Reshaping a nanobody against a TIGR02647 family protein

Our target was a TIGR02647 family protein from Methylococcaceae.

Target sequence: MPFTTLQLEELHVLNHYNQPTSMTGIKIHHTATSETIAAARRLHAKGLIDKDDGGYLTDLGREVLEKLQILLSLLA

Starting nanobody, numbered sequentially along the chain: QVQLVESGGGLVQPGGSLRLSCAASGIDINNDAMGWYRQAPGKQRELVARSLAVFGTVYADSVKGRFTISRDNDKSTVYLQMNSLKPEDTAVYYCNIDYYGDDDNDIGSSWGQGTQVTVSS

Structure prediction before any mutation:
Amino acid sequence: MPFTTLQLEELHVLNHYNQPTSMTGIKIHHTATSETIAAARRLHAKGLIDKDDGGYLTDLGREVLEKLQILLSLLA
Amino acid sequence: QVQLVESGGGLVQPGGSLRLSCAASGIDINNDAMGWYRQAPGKQRELVARSLAVFGTVYADSVKGRFTISRDNDKSTVYLQMNSLKPEDTAVYYCNIDYYGDDDNDIGSSWGQGTQVTVSS
């Protein structure tokens, strides 16, 4: 089954954690698009990030991101 | 601050075509979500199409098969090809980018000024 449009939005948000760019995590600002804000909330509800507007990856979130990065590097 | 410049709007008859352009000045858009939203009189702004970079594209159901978003990362520009236009497509079309904001890892948004598309006889 292909990824749904909602899942694509979630993958895009999750991929922002790809860099060690924040000592405090990532913040999805309230001025972001409603699609991005909602994707972050879904990632939080799935237990992948520790706040509904970003924050840090959970242990599960880190595992998922690592698998995503492997897929992107091999299939790019 | 990211600045977005839209162009390509206008008046067109039903069944016609238009191509909108949105140039983002001074930034690399390779990994940013960019897209088009529209707002008709008396309605809320709605998603039309978004490019999620390597993750693909998203279209509103009402435009699937008629509109195509494309991206030229070398020119930091996003396009919206609109075919088979209908009166219901009449709206102001806004370009948008979600990007890292000021302090490292904040993801915020920037919007263009809007370009009018009018589909009428």

Every structure here was modelled, and whether a swap strengthened, weakened or preserved binding was computed rather than measured.

The first trial paired N96L with D98Y in the nanobody's CDR3. Asn96 had grazed the target's Thr33, while Asp98 hydrogen-bonded to Thr33 and Thr36. Relative to the parent, our best design so far, the pair was predicted to be highly detrimental to binding. No reliable complex emerged, perhaps because a bulky ring could not replace a small carboxylate between two threonines.

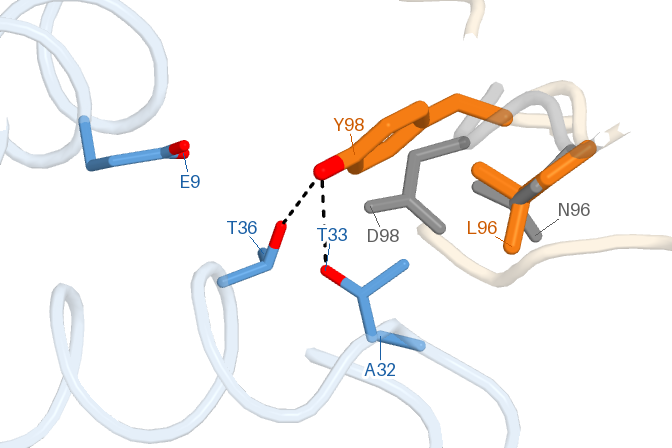
D98Y and N96L near the target's Thr33 and Thr36, with old side chains gray, new ones orange and target residues blue. These views use one predicted model apiece and draw its polar contacts as dashes; some don't hold up in repeat predictions, and the text doesn't count them.

Trial two combined F55P in CDR2 with D98L. Phe55 had rested against the target's Leu11, His12, Asn15, Leu68 and Leu72, and Asp98 had held the threonines. With these swaps, predicted binding was far poorer, and the nanobody found no convincing placement. Leucine's side chain cannot hydrogen-bond, and proline may have distorted the loop.

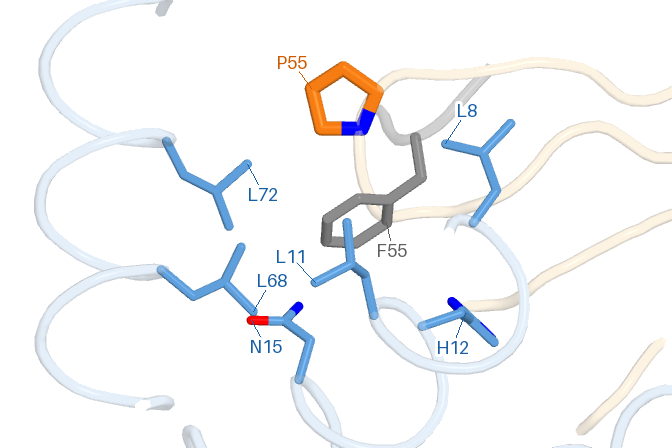
F55P beside the target's Leu11, His12, Asn15, Leu68 and Leu72.

Next came L52H in CDR2 and G108S in CDR3. Leu52 had packed against the target's helical Leu8, Glu9 and His12, while Gly108 skimmed His29, Thr31 and Ala32. The variant's modelled grip was much looser, with no dependable interface to inspect. A polar ring may have fitted poorly where leucine had nestled.

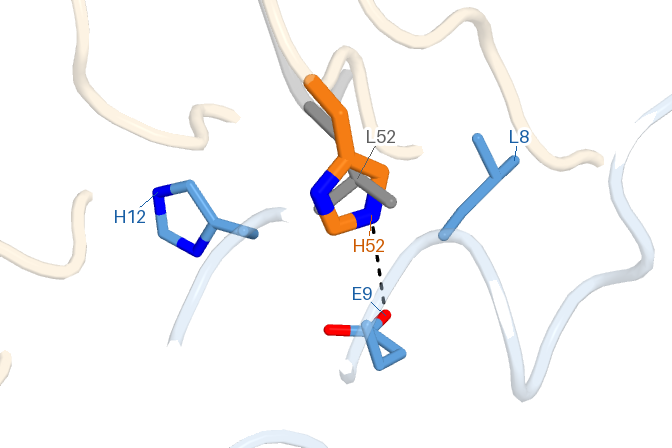
L52H beside the target's Leu8, Glu9 and His12.

Trial four made R50E in CDR2 and G108L at that lightly engaged glycine. Arg50 had formed a salt bridge with the target's Glu9, lain against Glu35 and hydrogen-bonded to Thr33 and Thr36. This nanobody was expected to bind far worse. Its placement was uncertain, plausibly because a negative charge now faced two glutamates.

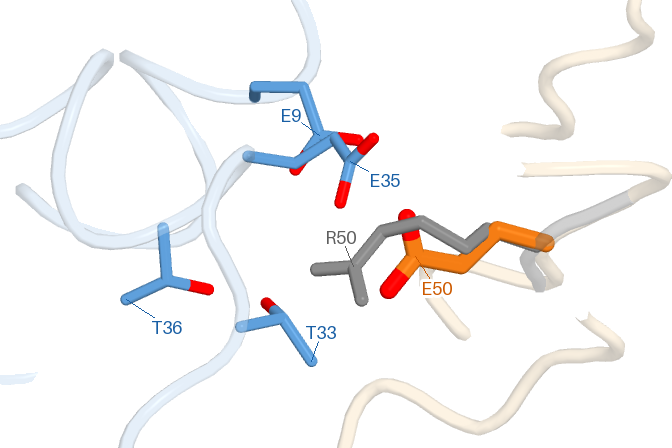
R50E, overlaid on the parent's pose, near the target's Glu9, Thr33, Glu35 and Thr36.

Trial five brought Y100F and N105E to CDR3. Tyr100 had leaned on the target's His16 and hydrogen-bonded to its backbone, while Asn105 bonded to Ser22, touched Ile26 and paired backbones with Lys27. In predicted binding, this was neither a gain nor a loss, and we kept the parent. Phe100 packed against the target's Val13, His16, Ile26, Ile28 and Thr36, while Glu105 made no lasting contact. Broader hydrophobic packing may have offset the lost hydrogen bonds.

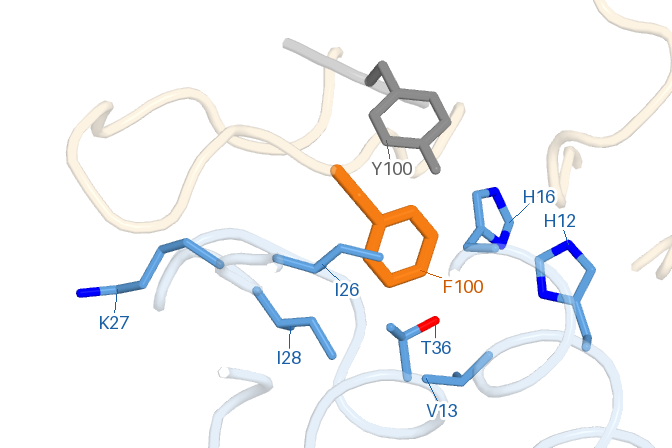
Y100F among the target's Val13, His16, Ile26, Ile28 and Thr36.

Trial six joined N105T to I107F. Like Asn105, the nanobody's Ile107 had gripped a target loop, pairing backbones with Lys27 and His29 while its side chain met Ile26, Ile28 and nearby His16. The swaps were judged likely to be detrimental. The backbone bonds survived, but Thr105 lost the target's Ser22 and Ile26, Phe107 traded Ile26 for Thr36, and the nanobody's Asp106 slipped off Lys27. Backbone pairing apparently needed well-fitting side chains too.

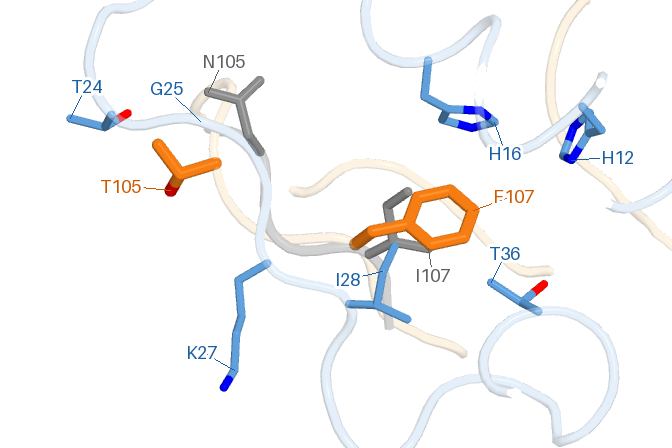
I107F and N105T near the target's His16, Lys27, Ile28 and Thr36.

Trial seven tried F55Y and N105K, replacing the ring beside the target's leucines and the amide bonded to its Ser22. Computed binding was poorer. Tyr55 kept the packing and added a hydrogen bond to the target's Asn15, but Lys105 retained only its backbone pairing, and the nanobody's Arg50 packed less against Glu9. The new bond seemingly could not cover those losses.

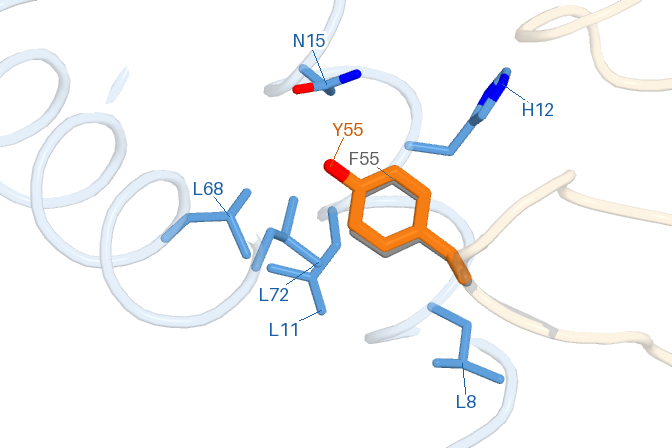
F55Y beside the target's Leu11, His12, Asn15, Leu68 and Leu72.

Trial eight coupled L52Q with N96H, where leucine had covered the target's Leu8, Glu9 and His12 and asparagine had brushed Thr33. The predicted hold was far looser, and no trustworthy complex formed. Again, losing a hydrophobic side chain at 52 was a plausible cause, although His96 may have contributed.

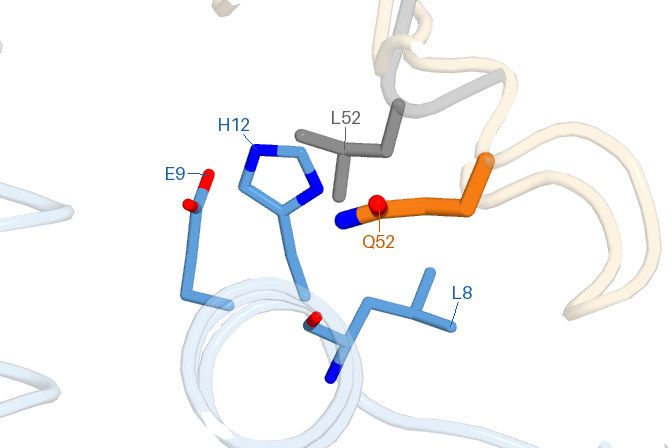
L52Q facing the target's Leu8, Glu9 and His12.

Trial nine made F55K and D98T, altering the contacts with the target's leucine patch and its threonine pair. The nanobody was predicted to bind much worse and had no settled position. Lysine probably put a charge on an oily surface, while threonine may not have reproduced the aspartate's hydrogen bonds.

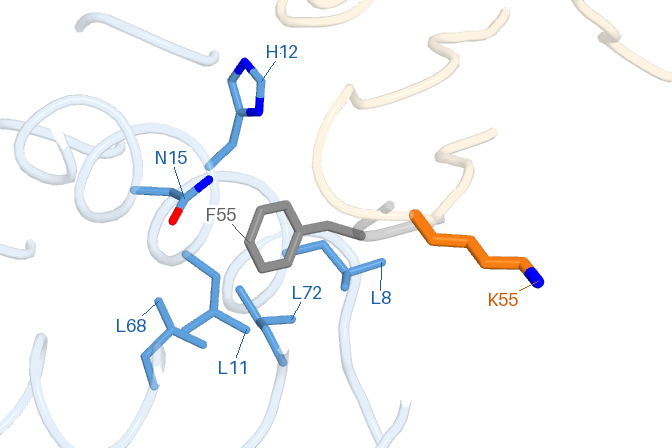
F55K near the target's Leu8, Leu11, Leu68 and Leu72.

Trial ten changed neighbours in CDR3, G108E and S109G. Gly108 had only skimmed the target, and Ser109 had rested on its Ala32. In predicted binding, this was an improvement, and it became the parent. Glu108 packed against the target's His29, and the Gly109 backbone hydrogen-bonded to Thr31. The nanobody's Asn96, Asp98 and Tyr100 also gained packing, against Thr33, Ala32 and Gln19 respectively. Moving the flexible glycine one place along may have let the loop settle closer.

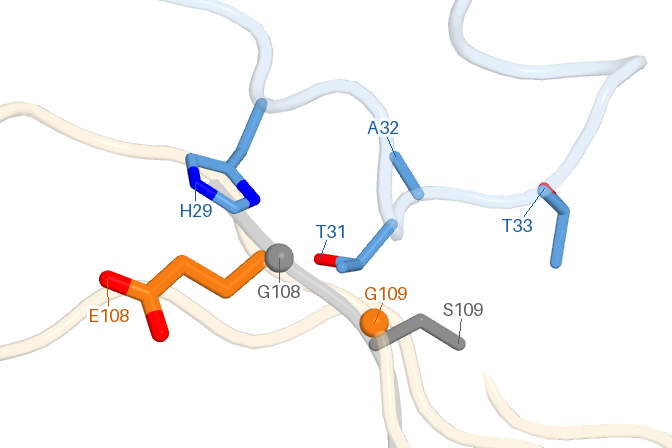
G108E and S109G beside the target's His29, Thr31 and Ala32.

Trial eleven combined V54Y in CDR2 with E108G. Val54 had just reached the target's Leu72, and Glu108 had lain against His29. The pair was predicted to hurt binding. Tyr54 found no stable partner and Gly108 barely met the target, although Gly109 gained a backbone pairing with Thr31. This hinted that the glutamate mattered, though the tyrosine clouded the comparison.

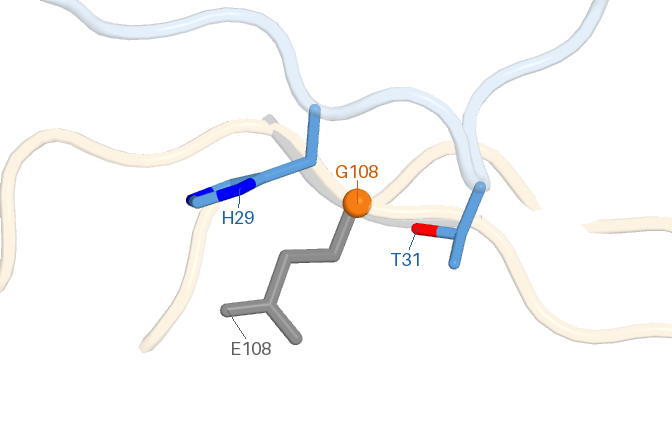
E108G beside the target's His29 and Thr31.

Trial twelve made A33S in CDR1 and N105M. Ala33 had grazed the target's His12, while Asn105 touched Ile26 and paired with Lys27. Binding was likely to be poorer, by the prediction. Ser33 remained marginal, and Met105 left its partners for the target's Gln19. The nanobody's Tyr100 gained a bond to Gln19, but Arg50 lost packing against Glu9. Loosening the hold on the target loop may have been the main cost.

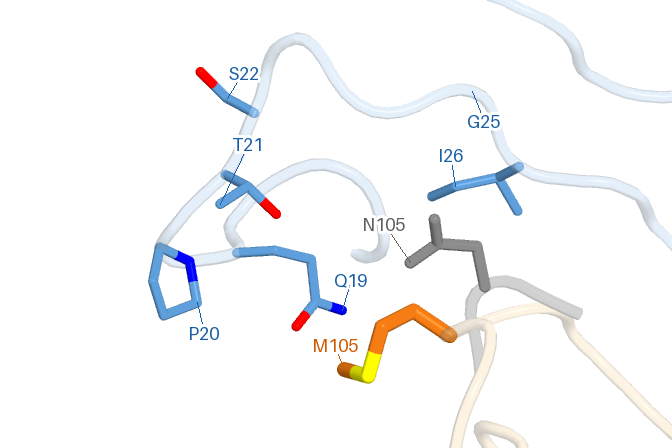
N105M near the target's Gln19, Ser22 and Ile26.

Trial thirteen put F55V and T57S into CDR2. Phe55 had spanned the target's patch from Leu11 to Leu72, while Thr57 had no consistent contact. The modelled grip was tighter, and both swaps were carried forward. Val55 packed against the target's Leu8, Leu11 and His12, Ser57 brushed Leu8, and the nanobody's Val58 now reached Leu8 too. A compact hydrophobic side chain may have seated the loop better on that helix, despite covering less surface.

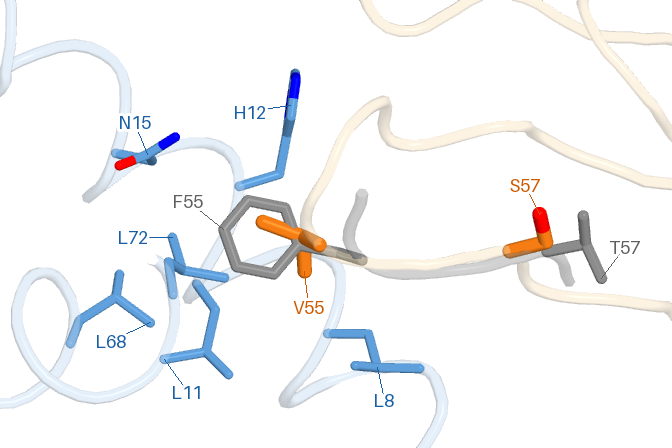
F55V and T57S near the target's Leu8, Leu11 and His12.

Trial fourteen paired L52Q with E108H, replacing the leucine on the target's Leu8, Glu9 and His12 and the glutamate on its His29. This nanobody was expected to bind far worse, and no credible complex appeared. Glutamine at 52 had now fared badly with two different companions, which cast suspicion on it.

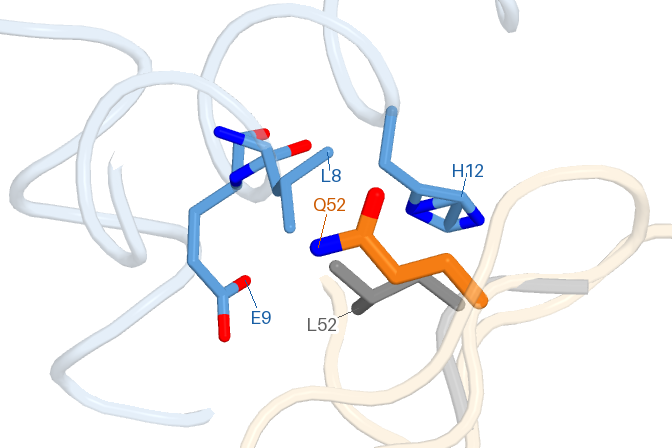
L52Q, overlaid on the parent's pose, beside the target's Leu8, Glu9 and His12.

Trial fifteen made V54L and N105P. In this parent, Val54 packed against the target's Leu72, while Asn105 bonded to Thr24, touched Gly25 and paired with Lys27. For predicted binding, this was a step backward. Both new residues made only glancing contact, although the nanobody's Ile107 picked up the target's Ile26. Proline lacks a backbone NH and a polar side chain, which probably explained the lost bonds.

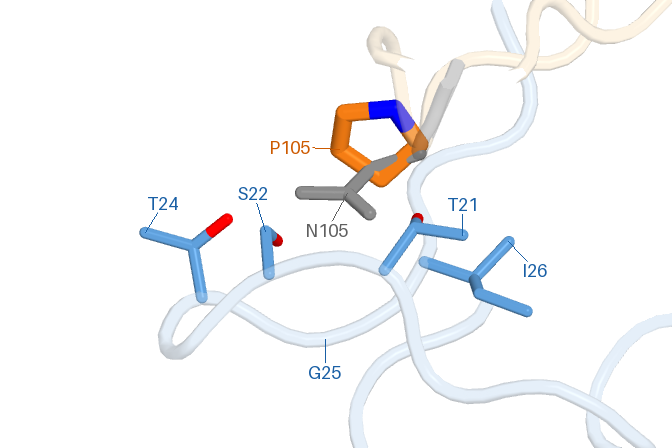
N105P beside the target's Thr24, Gly25 and Ile26.

Trial sixteen introduced N96Q and G101D in CDR3. Asn96 had packed against the target's Thr33, and Gly101 had no regular partner. The pair was predicted to benefit binding and was kept. Gln96 still met Thr33, and Asp101 remained unengaged. The nanobody's framework Tyr37 gained a hydrogen bond to Thr33 and Ile107 packed against Ile26, while Arg50 and Asp98 each lost a bond to Thr33 and Arg50 left Glu35. These exchanges did not clearly explain the gain.

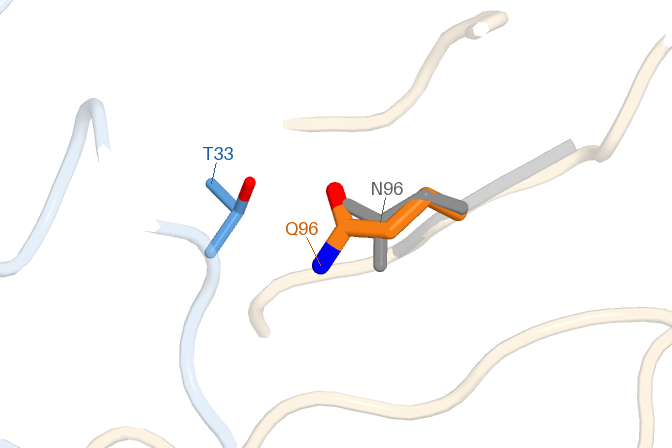
N96Q beside the target's Thr33.

Trial seventeen combined R50A with L52K. Arg50 had held the target's Glu9 and Thr36, while Leu52 packed against Leu8, Glu9 and His12, its backbone also bonding to His12. Predicted binding was far poorer, with no reliable placement. Losing the salt bridge and its hydrophobic neighbour together probably undid the hold on the helix.

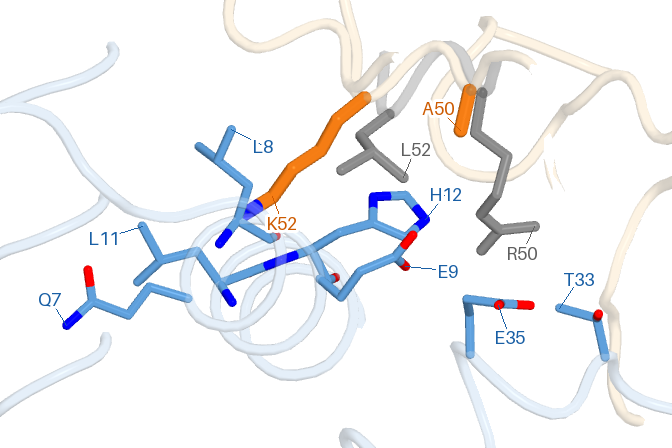
L52K and R50A, overlaid on the parent's pose, near the target's Leu8, Glu9, His12 and Glu35.

The best design was therefore that of trial sixteen, carrying F55V, T57S, N96Q, G101D, G108E and S109G. It was predicted to bind far better than the start, through a confidently modelled interface.

Final sequence: QVQLVESGGGLVQPGGSLRLSCAASGIDINNDAMGWYRQAPGKQRELVARSLAVVGSVYADSVKGRFTISRDNDKSTVYLQMNSLKPEDTAVYYCQIDYYDDDDNDIEGSWGQGTQVTVSS

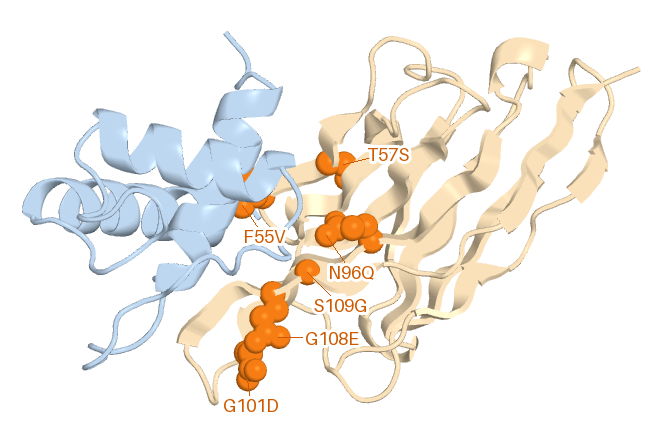
The final complex, with the target pale blue, the nanobody pale orange and the side chains that differ from the start as orange spheres.

So what did this target want? Swaps always came in pairs, so individual credit remained an inference. On the target's helix from Thr5 to His12, the predictions favored the nanobody's Arg50 opposite Glu9, backed by compact hydrophobic side chains in Leu52, Val55 and Val58, with Val54 reaching Leu72. Around the target's Thr33, Glu35 and Thr36, they favored hydrogen bonding from the nanobody's Asp98 and Tyr37, with Gln96 alongside. Along the target's loop from Thr24 to Thr31, they favored backbone bonds from Asn105, Ile107 and Gly109, with isoleucine supplying hydrophobic packing and Glu108 lying against His29. Either tyrosine or phenylalanine seemed acceptable at the nanobody's position 100.

The predictions argued most strongly against replacing Arg50 or Asp98, or putting a polar or charged residue at 52. They also discouraged proline or lysine at 55, larger side chains at 54 or 107, and giving up Asn105, whose replacement at best broke even.